# Mutating an antibody Fv against a DUF1311 domain-containing protein

The target was a DUF1311 domain-containing protein from Alphaproteobacteria, possibly a single domain of it. Its site was largely helical and mixed hydrophobic patches with acidic side chains.

Target sequence: MKRLAFLIAAMLATVTVAHAQQIPRYDAAAYCRQISDTGGGSAVVYNGCMDMEQNAYNKRKPQWPSLPAKTRAYCDSLARMGGGGSYTVLDGCIDMEIGAVGSTPALALEWQGTYL

Starting Fv: VH: QVQLTESGPGLVAPSQSLSITCTVSGFSPTSHSDHWVRQPPGKGLEWLVVILSDDSTSYNSALKSRLSISKDNSKSQVFLKMNSLQTDDTAMYYCARGPNMEYWGQGTTLTVSS VL: DIELTQSPATLSVTPGDSVSLSCRASQSVLGFLHWYQQKSHESPRLLIKYAKYLMSGIPSRFSGSGSGTDFTLSINSVETEDFGMYFCQQASSDSLTFGGGTKLEIK

Structure prediction before any mutation:
């Protein structure tokens, strides 16, 4: 009993650490479809949104493992509030959390507020 | 290196139509969204139209009735047509590629004069 | 259409000065705001996409900030090669628009 519970806990901790070291996978296409649908299904807006998502992803993918765990959890939660998740929202949240030149939480909510 | 080259008639009389061609050469690392932008002498930039990789289009709302865009992917060419030219259509005409207009041609001058 | 108002219209500076150029939108464009430089007799050049992403090959003295309606292009320690026109452009709708431009000139 105790050895089995310890092995299960150790395996769960290992899996959690491995997943936390990879940038979350978002459905950026679903997010960008929602943004473009606000403007009547604009292909121009959709393609611009997807390009912006790609740029944010490319910026944060290599940095993700080195971020504090509470920053990763908080910004991932905020990025998902708009539905499929957004790397642009993730990027703005991380900027704010590390204090460099990031967006404020209000700016991150503004991105999601277009849907809400 | 992506290179865009515009070619057009240079001088056109009022009320006639403009037809200009953008020829794209080289490898493009961005999407093949292609734009037309004009700049009257000494003035700012005015976006005209885009054609996306799926052939969908979007037009400057003030000029939509006079503009059309098309492309020939086999020749790597994008075409702008503009009807009912007036003297205030005199400008440099640029083509640009990418969702953010990452690549620009050198431009071609159109003068609309009698 | 979304109007972009750039201010000031002309900014006269000495090389080494730090400057900020403003772009204000008539309605929210979210982060779909780009900055272009155009030097005399040249085609426009994309500097910054999506308000803050510096293009490859653009000097790090350039930076962008803002979202929604208020955007800023900053140049830390202007160099002689930086003089020219600067345009903002929005892509938040089916009809893209440019701002009127800011001329950055030597004092």
């Amino acid at each position: 009993m105790k050895r089995l519970a310890f092995l299960i806990a150790a395996m769960l901790a290992t899996v959690t650490v491995a997943h936390a070291q990879q940038i979350p996978r978002y459905d950026a296409a679903a997010y960008c479809r929602q943004i473009s649908d606000t403007g009547g299904g604009s292909a121009v807006v959709y393609n611009g949104c997807m390009d912006m998502e790609q740029n944010a992803y490319n910026k944060r993918k290599p940095q993700w493992p080195s971020l504090p765990a509470k920053t990763r959890a908080y910004c991932d939660s905020l990025a998902r509030m708009g539905g499929g998740g957004s790397y642009t929202v993730l990027d703005g949240c991380i900027d704010m959390e590390i204090g460099a030149v990031g967006s404020t939480p209000a700016l991150a909510l503004e991105w999601q507020g277009t849907y809400l | 290196q992506v290179q865009l080259t515009e070619s057009g008639p240079g001088l056109v009389a009022p009320s006639q139509s403009l037809s200009i061609t953008c020829t794209v050469s080289g490898f493009s690392p961005t999407s093949h969204s292609d734009h037309w932008v004009r700049q009257p002498p000494g003035k700012g930039l005015e976006w005209l139209v885009v054609i996306l990789s799926d052939d969908s289009t979007s037009y400057n709302s003030a000029l939509k009735s006079r503009l059309s865009i098309s492309k020939d992917n086999s020749k790597s060419q994008v075409f702008l047509k503009m009807n009912s030219l007036q003297t205030d259509d005199t400008a440099m005409y640029y083509c640009a590629r990418g969702p953010n207009m990452e690549y620009w041609g050198q431009g071609t001058t159109l003068t609309v004069s009698s | 259409d979304i109007e972009l108002t750039q201010s000031p219209a002309t900014l006269s500076v000495t090389p080494g000065d730090s400057v900020s150029l403003s772009c204000r939108a008539s309605q929210s464009v979210l982060g779909f705001l780009h900055w272009y430089q155009q030097k005399s007799h040249e085609s426009p050049r994309l500097l910054i996409k999506y308000a803050k992403y510096l293009m490859s090959g653009i000097p790090s003295r350039f930076s962008g900030s803002g979202s929604g309606t208020d955007f800023t292009l900053s140049i830390n320690s202007v160099e002689t090669e930086d003089f020219g026109m600067y345009f903002c452009q929005q892509a938040s709708s089916d009809s893209l628009t440019f701002g009127g431009g800011t001329k950055l000139e030597i004092k």

Numbering runs sequentially along each chain rather than by an antibody scheme. All structures and binding effects here were predicted by computation, and none was measured.

At the start, light-chain F32 lay against target I35, G48, C49 and M52, while light-chain K49 and Y50 and heavy-chain P99 and N100 surrounded target D51. Each round mutated the best design so far, called the template, and was compared with it.

## Round 1: light-chain A91N

A91N, in CDR-L3, ranked far worse and was dropped. Alanine had only grazed target V45, and with asparagine the complex could not be modelled reliably. A larger, polar side chain may have been hard to accommodate near that hydrophobic surface.

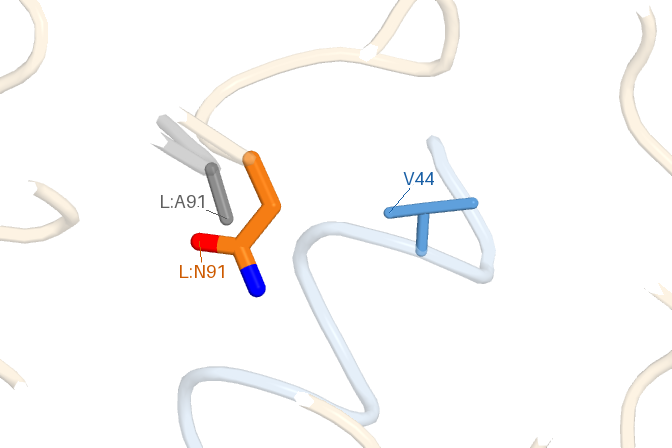
Light-chain A91N with target V44, showing the old side chain in gray, the new one in orange and the target in blue. Throughout, dashed lines are the polar contacts of just the one model drawn; the description keeps to bonds found in a majority of the models.

## Round 2: heavy-chain P99I

P99I, in CDR-H3, was expected to enhance affinity and became the template. Proline had rested against target D51, and isoleucine kept that contact while reaching target N47. Its branched side chain probably covered more of the helix face.

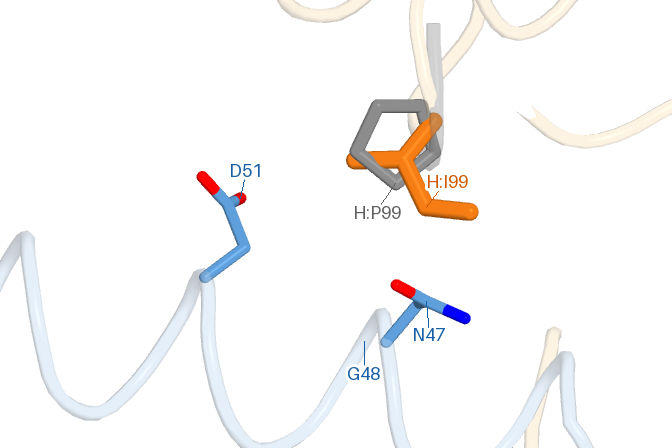
Heavy-chain P99I with target N47, G48 and D51.

## Round 3: light-chain Y50R

Y50R, in CDR-L2, gave a far poorer predicted binder and was discarded. Tyrosine had lain across target G48, D51 and M52, hydrogen-bonding to D51 and the G48 backbone. The arginine variant had no dependable pose, suggesting that a charge complementary to D51 could not replace the ring and its hydroxyl.

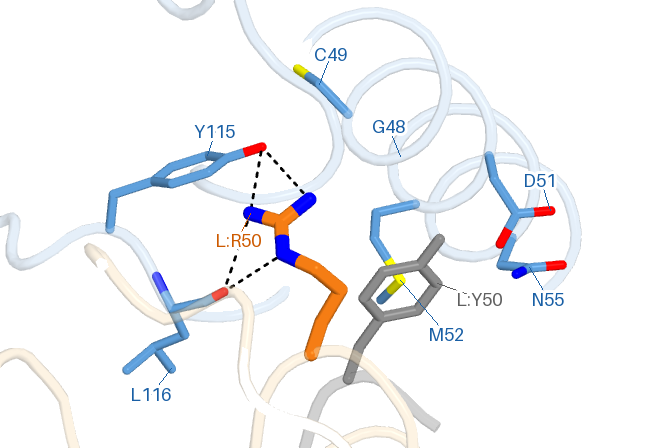
Light-chain Y50R with target residues including G48, D51, M52 and N55.

## Round 4: light-chain G31L and S92F

G31L in CDR-L1 and S92F in CDR-L3 together ranked better, and both were carried forward. Glycine had only brushed target M52 and T114, whereas leucine settled against M52. Serine had skimmed target V45, whereas phenylalanine covered T38, G39 and V45. Light-chain L30 also gained contact with target I35. Burying more nonpolar surface was the likely benefit, though neither mutation was tested alone.

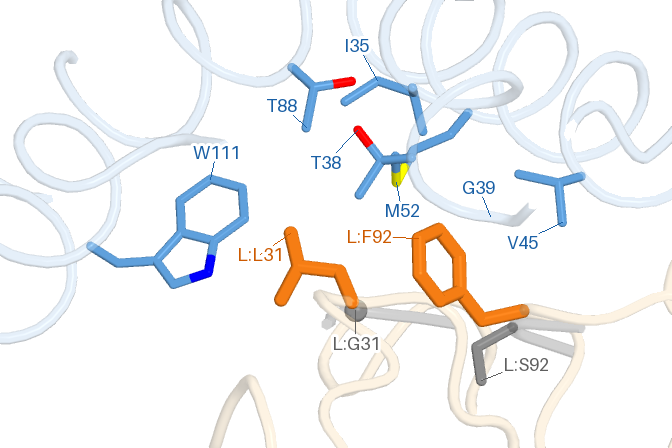
Light-chain S92F and G31L with target residues including T38, G39, V45 and M52.

## Round 5: heavy-chain I99Y, light-chain Y50T and Y53M

Combining I99Y with the CDR-L2 mutations Y50T and Y53M was expected to reduce affinity sharply, so the template stood. No reliable pose emerged. The set replaced the isoleucine against target N47 and D51, the Y50 ring, and the Y53 hydroxyl bonded to target D91. Losing Y50 was a plausible cause, but the effects could not be separated.

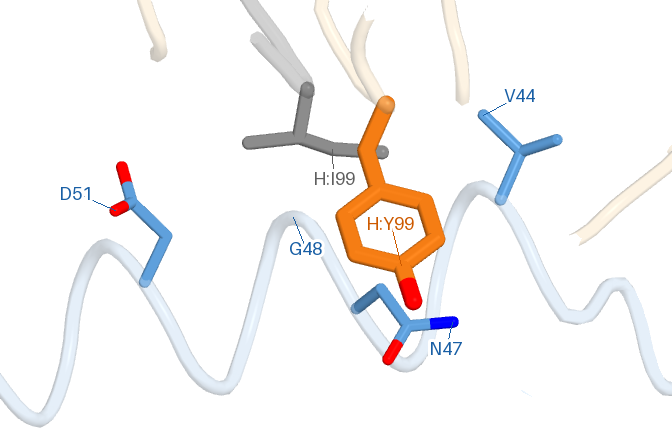
Heavy-chain I99Y with target V44, N47, G48 and D51.

## Round 6: heavy-chain P29E

P29E, in CDR-H1, ranked about the same and was not kept. Neither residue made lasting contact with the target. Elsewhere, light-chain L30 picked up target Y115 and light-chain Y53 lost its packing against target D91, to no evident net effect.

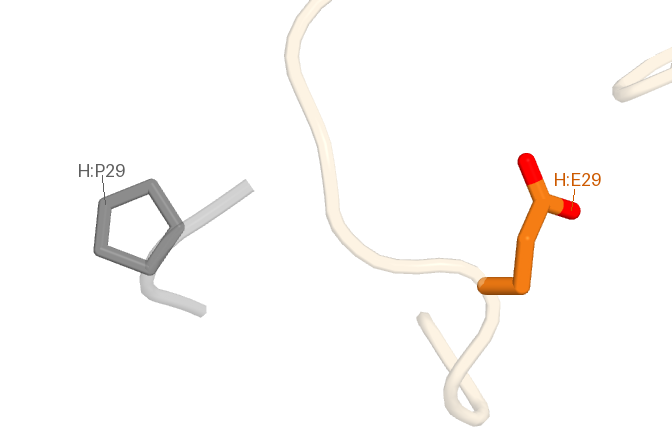
Heavy-chain P29E, with the old binder laid onto the new pose and no target residue close enough to draw.

## Round 7: heavy-chain S56R

S56R, in CDR-H2, made a poorer predicted binder and was set aside. Arginine leaned on target A43, which serine had scarcely reached. That added contact did not explain the decline.

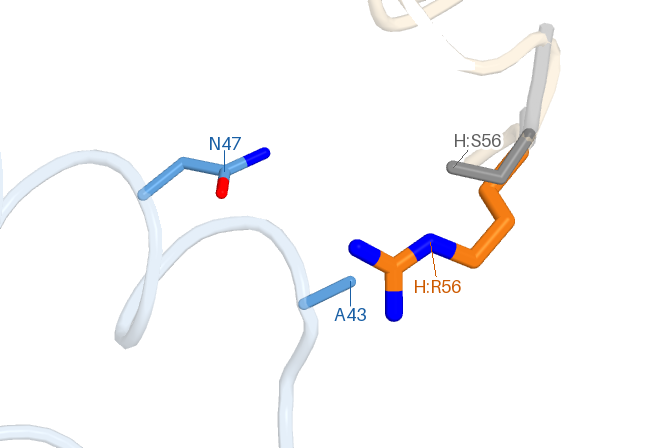
Heavy-chain S56R with target A43 and N47.

## Round 8: light-chain Y50N, K52R and L96F

Y50N and K52R in CDR-L2, with L96F in CDR-L3, ranked far worse and were abandoned. In the template, K52 had formed a salt bridge with target D95 and L96 had touched target V44. The variant could not be placed with confidence. Arginine preserved the charge, so the missing Y50 ring or crowding by phenylalanine seemed likelier causes.

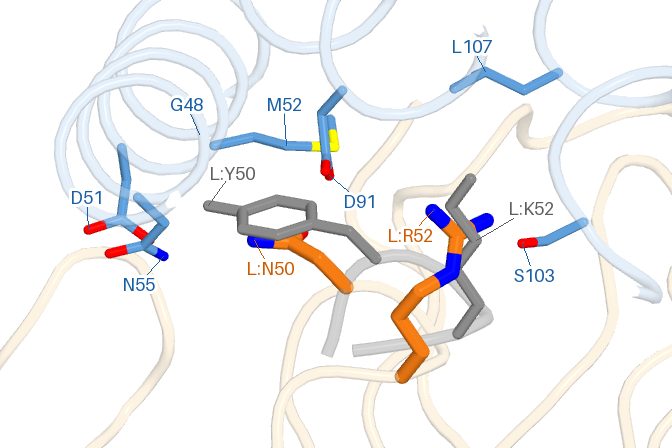
Light-chain Y50N and K52R with target residues including G48, D51, M52 and D91.

## Round 9: light-chain L31E and S93T

L31E in CDR-L1 with S93T in CDR-L3 was expected to reduce affinity, and neither was retained. Glutamate still lay against target M52, and threonine, like serine, only skirted target S42, V44 and V45. With contacts unchanged, the cost may have come from putting a carboxylate against methionine.

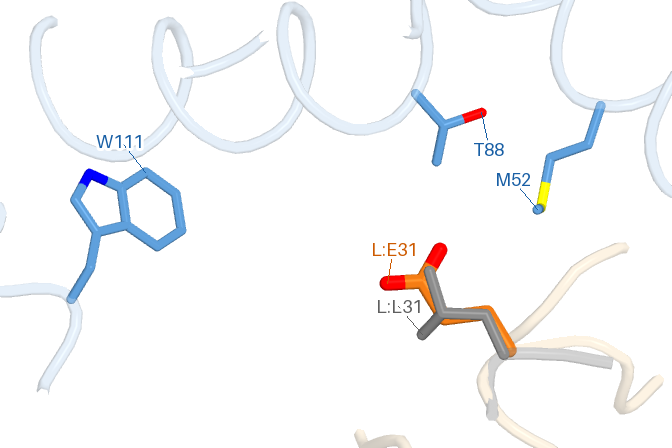
Light-chain L31E with target M52, T88 and W111.

## Round 10: heavy-chain S31N

Predicted affinity was essentially unchanged by S31N in CDR-H1, and the template stayed. Neither serine nor asparagine engaged the target steadily. Light-chain Y53 again lost its packing against target D91 without apparent cost.

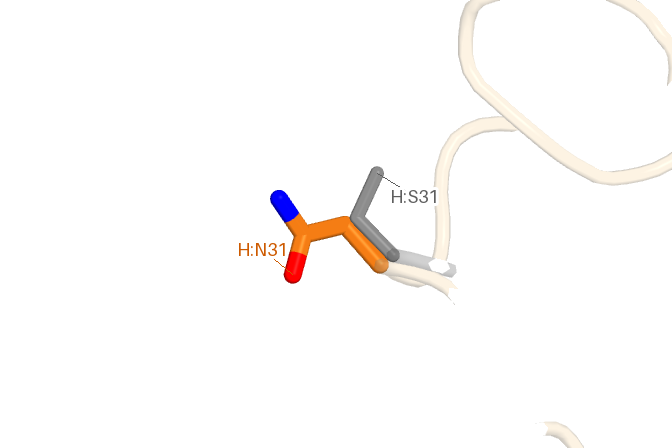
Heavy-chain S31N, with no target residue near enough to draw.

## Round 11: heavy-chain H32Y, S56R and N100S

H32Y, S56R and N100S, one in each heavy-chain CDR, yielded a better predicted binder and the new template. Position 32 stayed out of steady contact, arginine again met target A43, and serine gave up the asparagine's hydrogen bond to target D51.

In the light chain, K49 exchanged a hydrogen bond to target N55 for a restored salt bridge with D51. Y53 gained contact with N55, and K52 drew near the like-charged target K59. Reorganization around D51 may have helped, but no single mutation could be credited, least of all S56R, which had ranked worse alone.

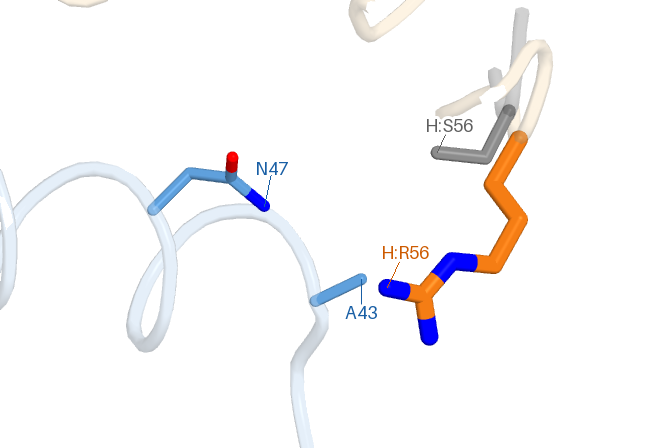
Heavy-chain S56R with target A43 and N47.

## Round 12: heavy-chain R56P and light-chain K52M

R56P with K52M ranked level with the template and was not adopted. Proline kept only a glancing contact with target A43. Methionine lost the lysine's salt bridges to target D91 and D95, but also its proximity to target K59. Attraction and repulsion may have roughly cancelled, or R56P may have masked a loss.

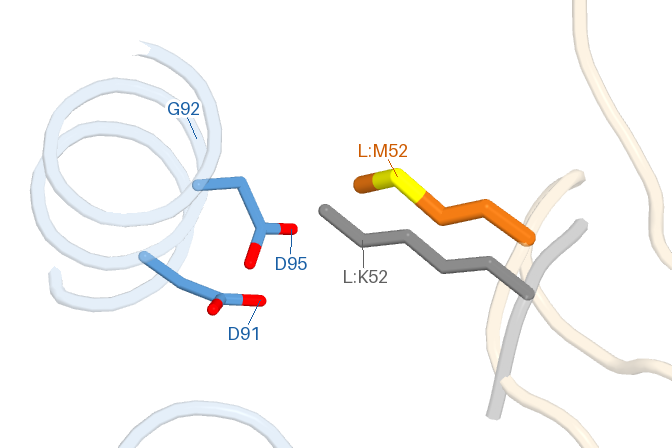
Light-chain K52M with target D91, G92 and D95.

## Round 13: heavy-chain I99H

I99H ranked worse, so isoleucine stayed. Histidine touched the same target residues, N47 and D51, and light-chain K52 moved away from target K59. Neither observation explained the decline, though a flat, polar ring may have fitted less well than isoleucine.

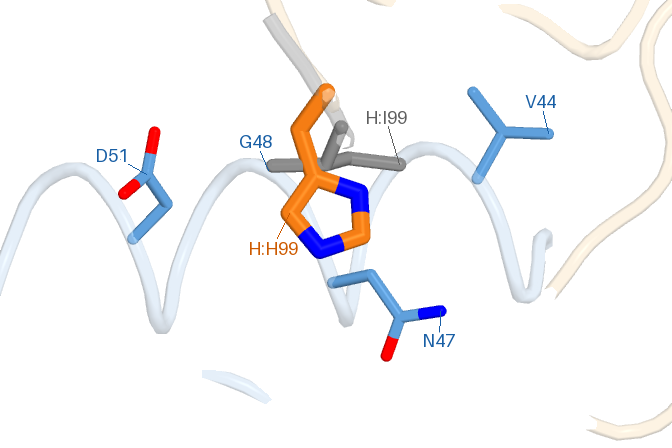
Heavy-chain I99H with target V44, N47, G48 and D51.

## Round 14: heavy-chain I99T and light-chain Y50G

Together, I99T and Y50G were expected to reduce affinity and were dropped. Threonine held target D51 but lost N47. Glycine surrendered the tyrosine's hydrogen bonds and barely reached target M52, while light-chain F92 lost target G39. The smaller side chains presumably left the site underfilled, although a pose survived without Y50.

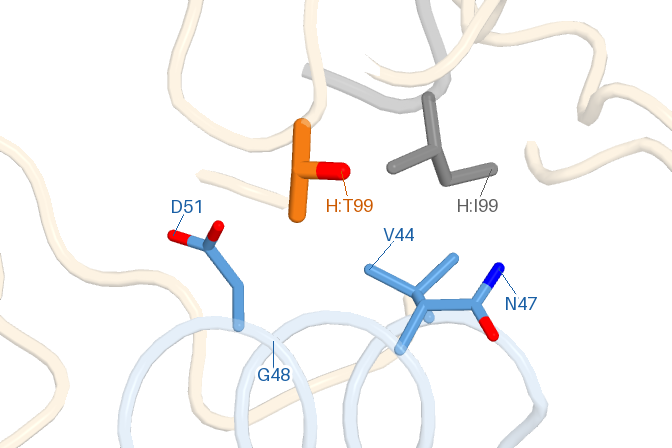
Heavy-chain I99T with target V44, N47, G48 and D51.

## Round 15: heavy-chain V50L and light-chain Y50L

A far poorer predicted binder resulted from V50L in CDR-H2 with Y50L in CDR-L2, and the template held. Valine had only brushed target V44, and the variant's pose was too uncertain to read. Leucine could not supply the tyrosine's hydrogen bonds to target G48 and D51, though the heavy-chain mutation may also have contributed.

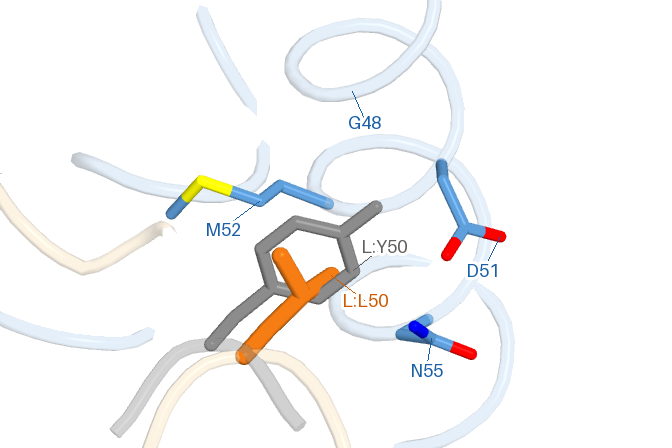
Light-chain Y50L with target G48, D51, M52 and N55.

## Round 16: heavy-chain R56S, light-chain L31G and F92L

R56S, L31G and F92L ranked worse as a set and were not kept. Serine and glycine retreated to marginal contact with target A43 and M52, respectively. Leucine lost target T38 and G39 and only grazed V45. A new hydrogen bond from heavy-chain S100 to target D51 apparently did not offset the lost packing, in keeping with round 4.

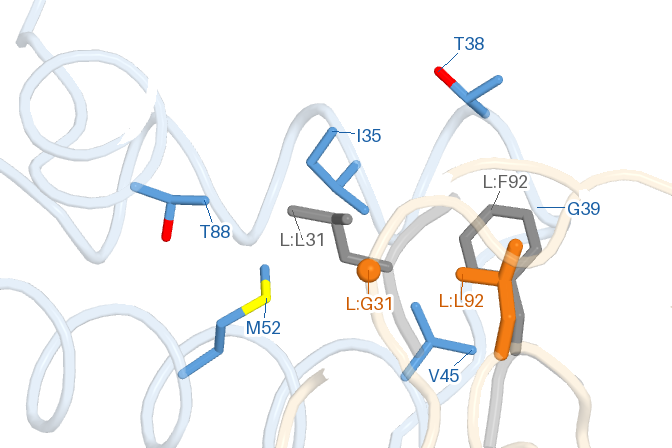
Light-chain F92L and L31G with target residues including T38, G39, V45 and M52.

## Round 17: heavy-chain I99L, light-chain F32V and Y53F

I99L, with F32V in CDR-L1 and Y53F in CDR-L2, was expected to reduce affinity greatly and was discarded. No trustworthy pose remained. The set reshaped the side chain against target N47 and D51, removed the ring spanning target I35, G48, C49 and M52, and deleted the hydroxyl bonded to target D91. F32V was the most drastic change, but its effect was not isolated.

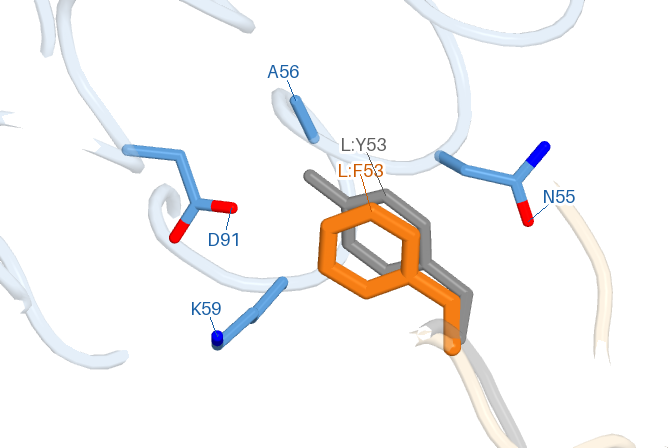
Light-chain Y53F with target N55, A56, K59 and D91, the variant laid onto the earlier design's pose.

## The final design

The round 11 template was the best overall. It ranked far better than the start and had a confidently predicted interface. It carried heavy-chain H32Y, S56R, P99I and N100S, and light-chain G31L and S92F.

Final Fv: VH: QVQLTESGPGLVAPSQSLSITCTVSGFSPTSYSDHWVRQPPGKGLEWLVVILSDDRTSYNSALKSRLSISKDNSKSQVFLKMNSLQTDDTAMYYCARGISMEYWGQGTTLTVSS VL: DIELTQSPATLSVTPGDSVSLSCRASQSVLLFLHWYQQKSHESPRLLIKYAKYLMSGIPSRFSGSGSGTDFTLSINSVETEDFGMYFCQQAFSDSLTFGGGTKLEIK

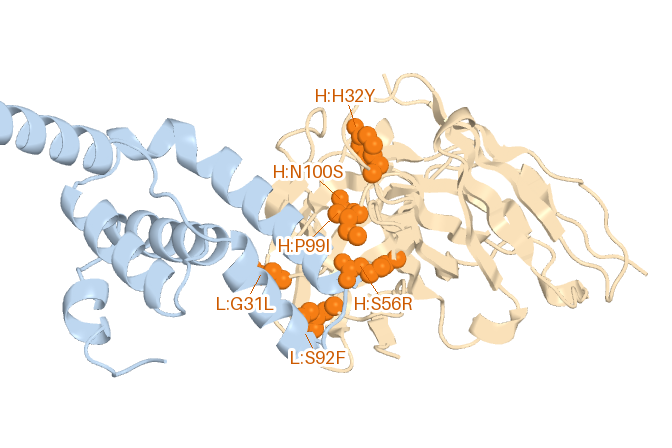
The final complex, with the target in pale blue, the binder in pale orange and side chains that differ from the start as orange spheres.

## What the target wants from a binder

The predictions favored an aromatic light-chain core over target G48, D51 and M52. Every variant lacking light-chain Y50 ranked worse, suggesting a need for both ring and hydroxyl. Light-chain F32 and Y53 also seemed worth keeping, though they were changed only in combinations.

Around that core, the models preferred hydrophobic bulk: heavy-chain I99 against target N47 and D51, light-chain L31 against target M52, and light-chain F92 over target T38, G39 and V45. Polar support came from light-chain K49 at target D51 and light-chain D94 at target S42, neither of them varied. Light-chain K52 and the tested CDR-H1 positions appeared tolerant, while the value of heavy-chain R56 remained unclear.

The predictions argued against asparagine at light-chain 91, histidine at heavy-chain 99 and, less directly, an acid at light-chain 31 or shrinking the side chains that covered the target's helices.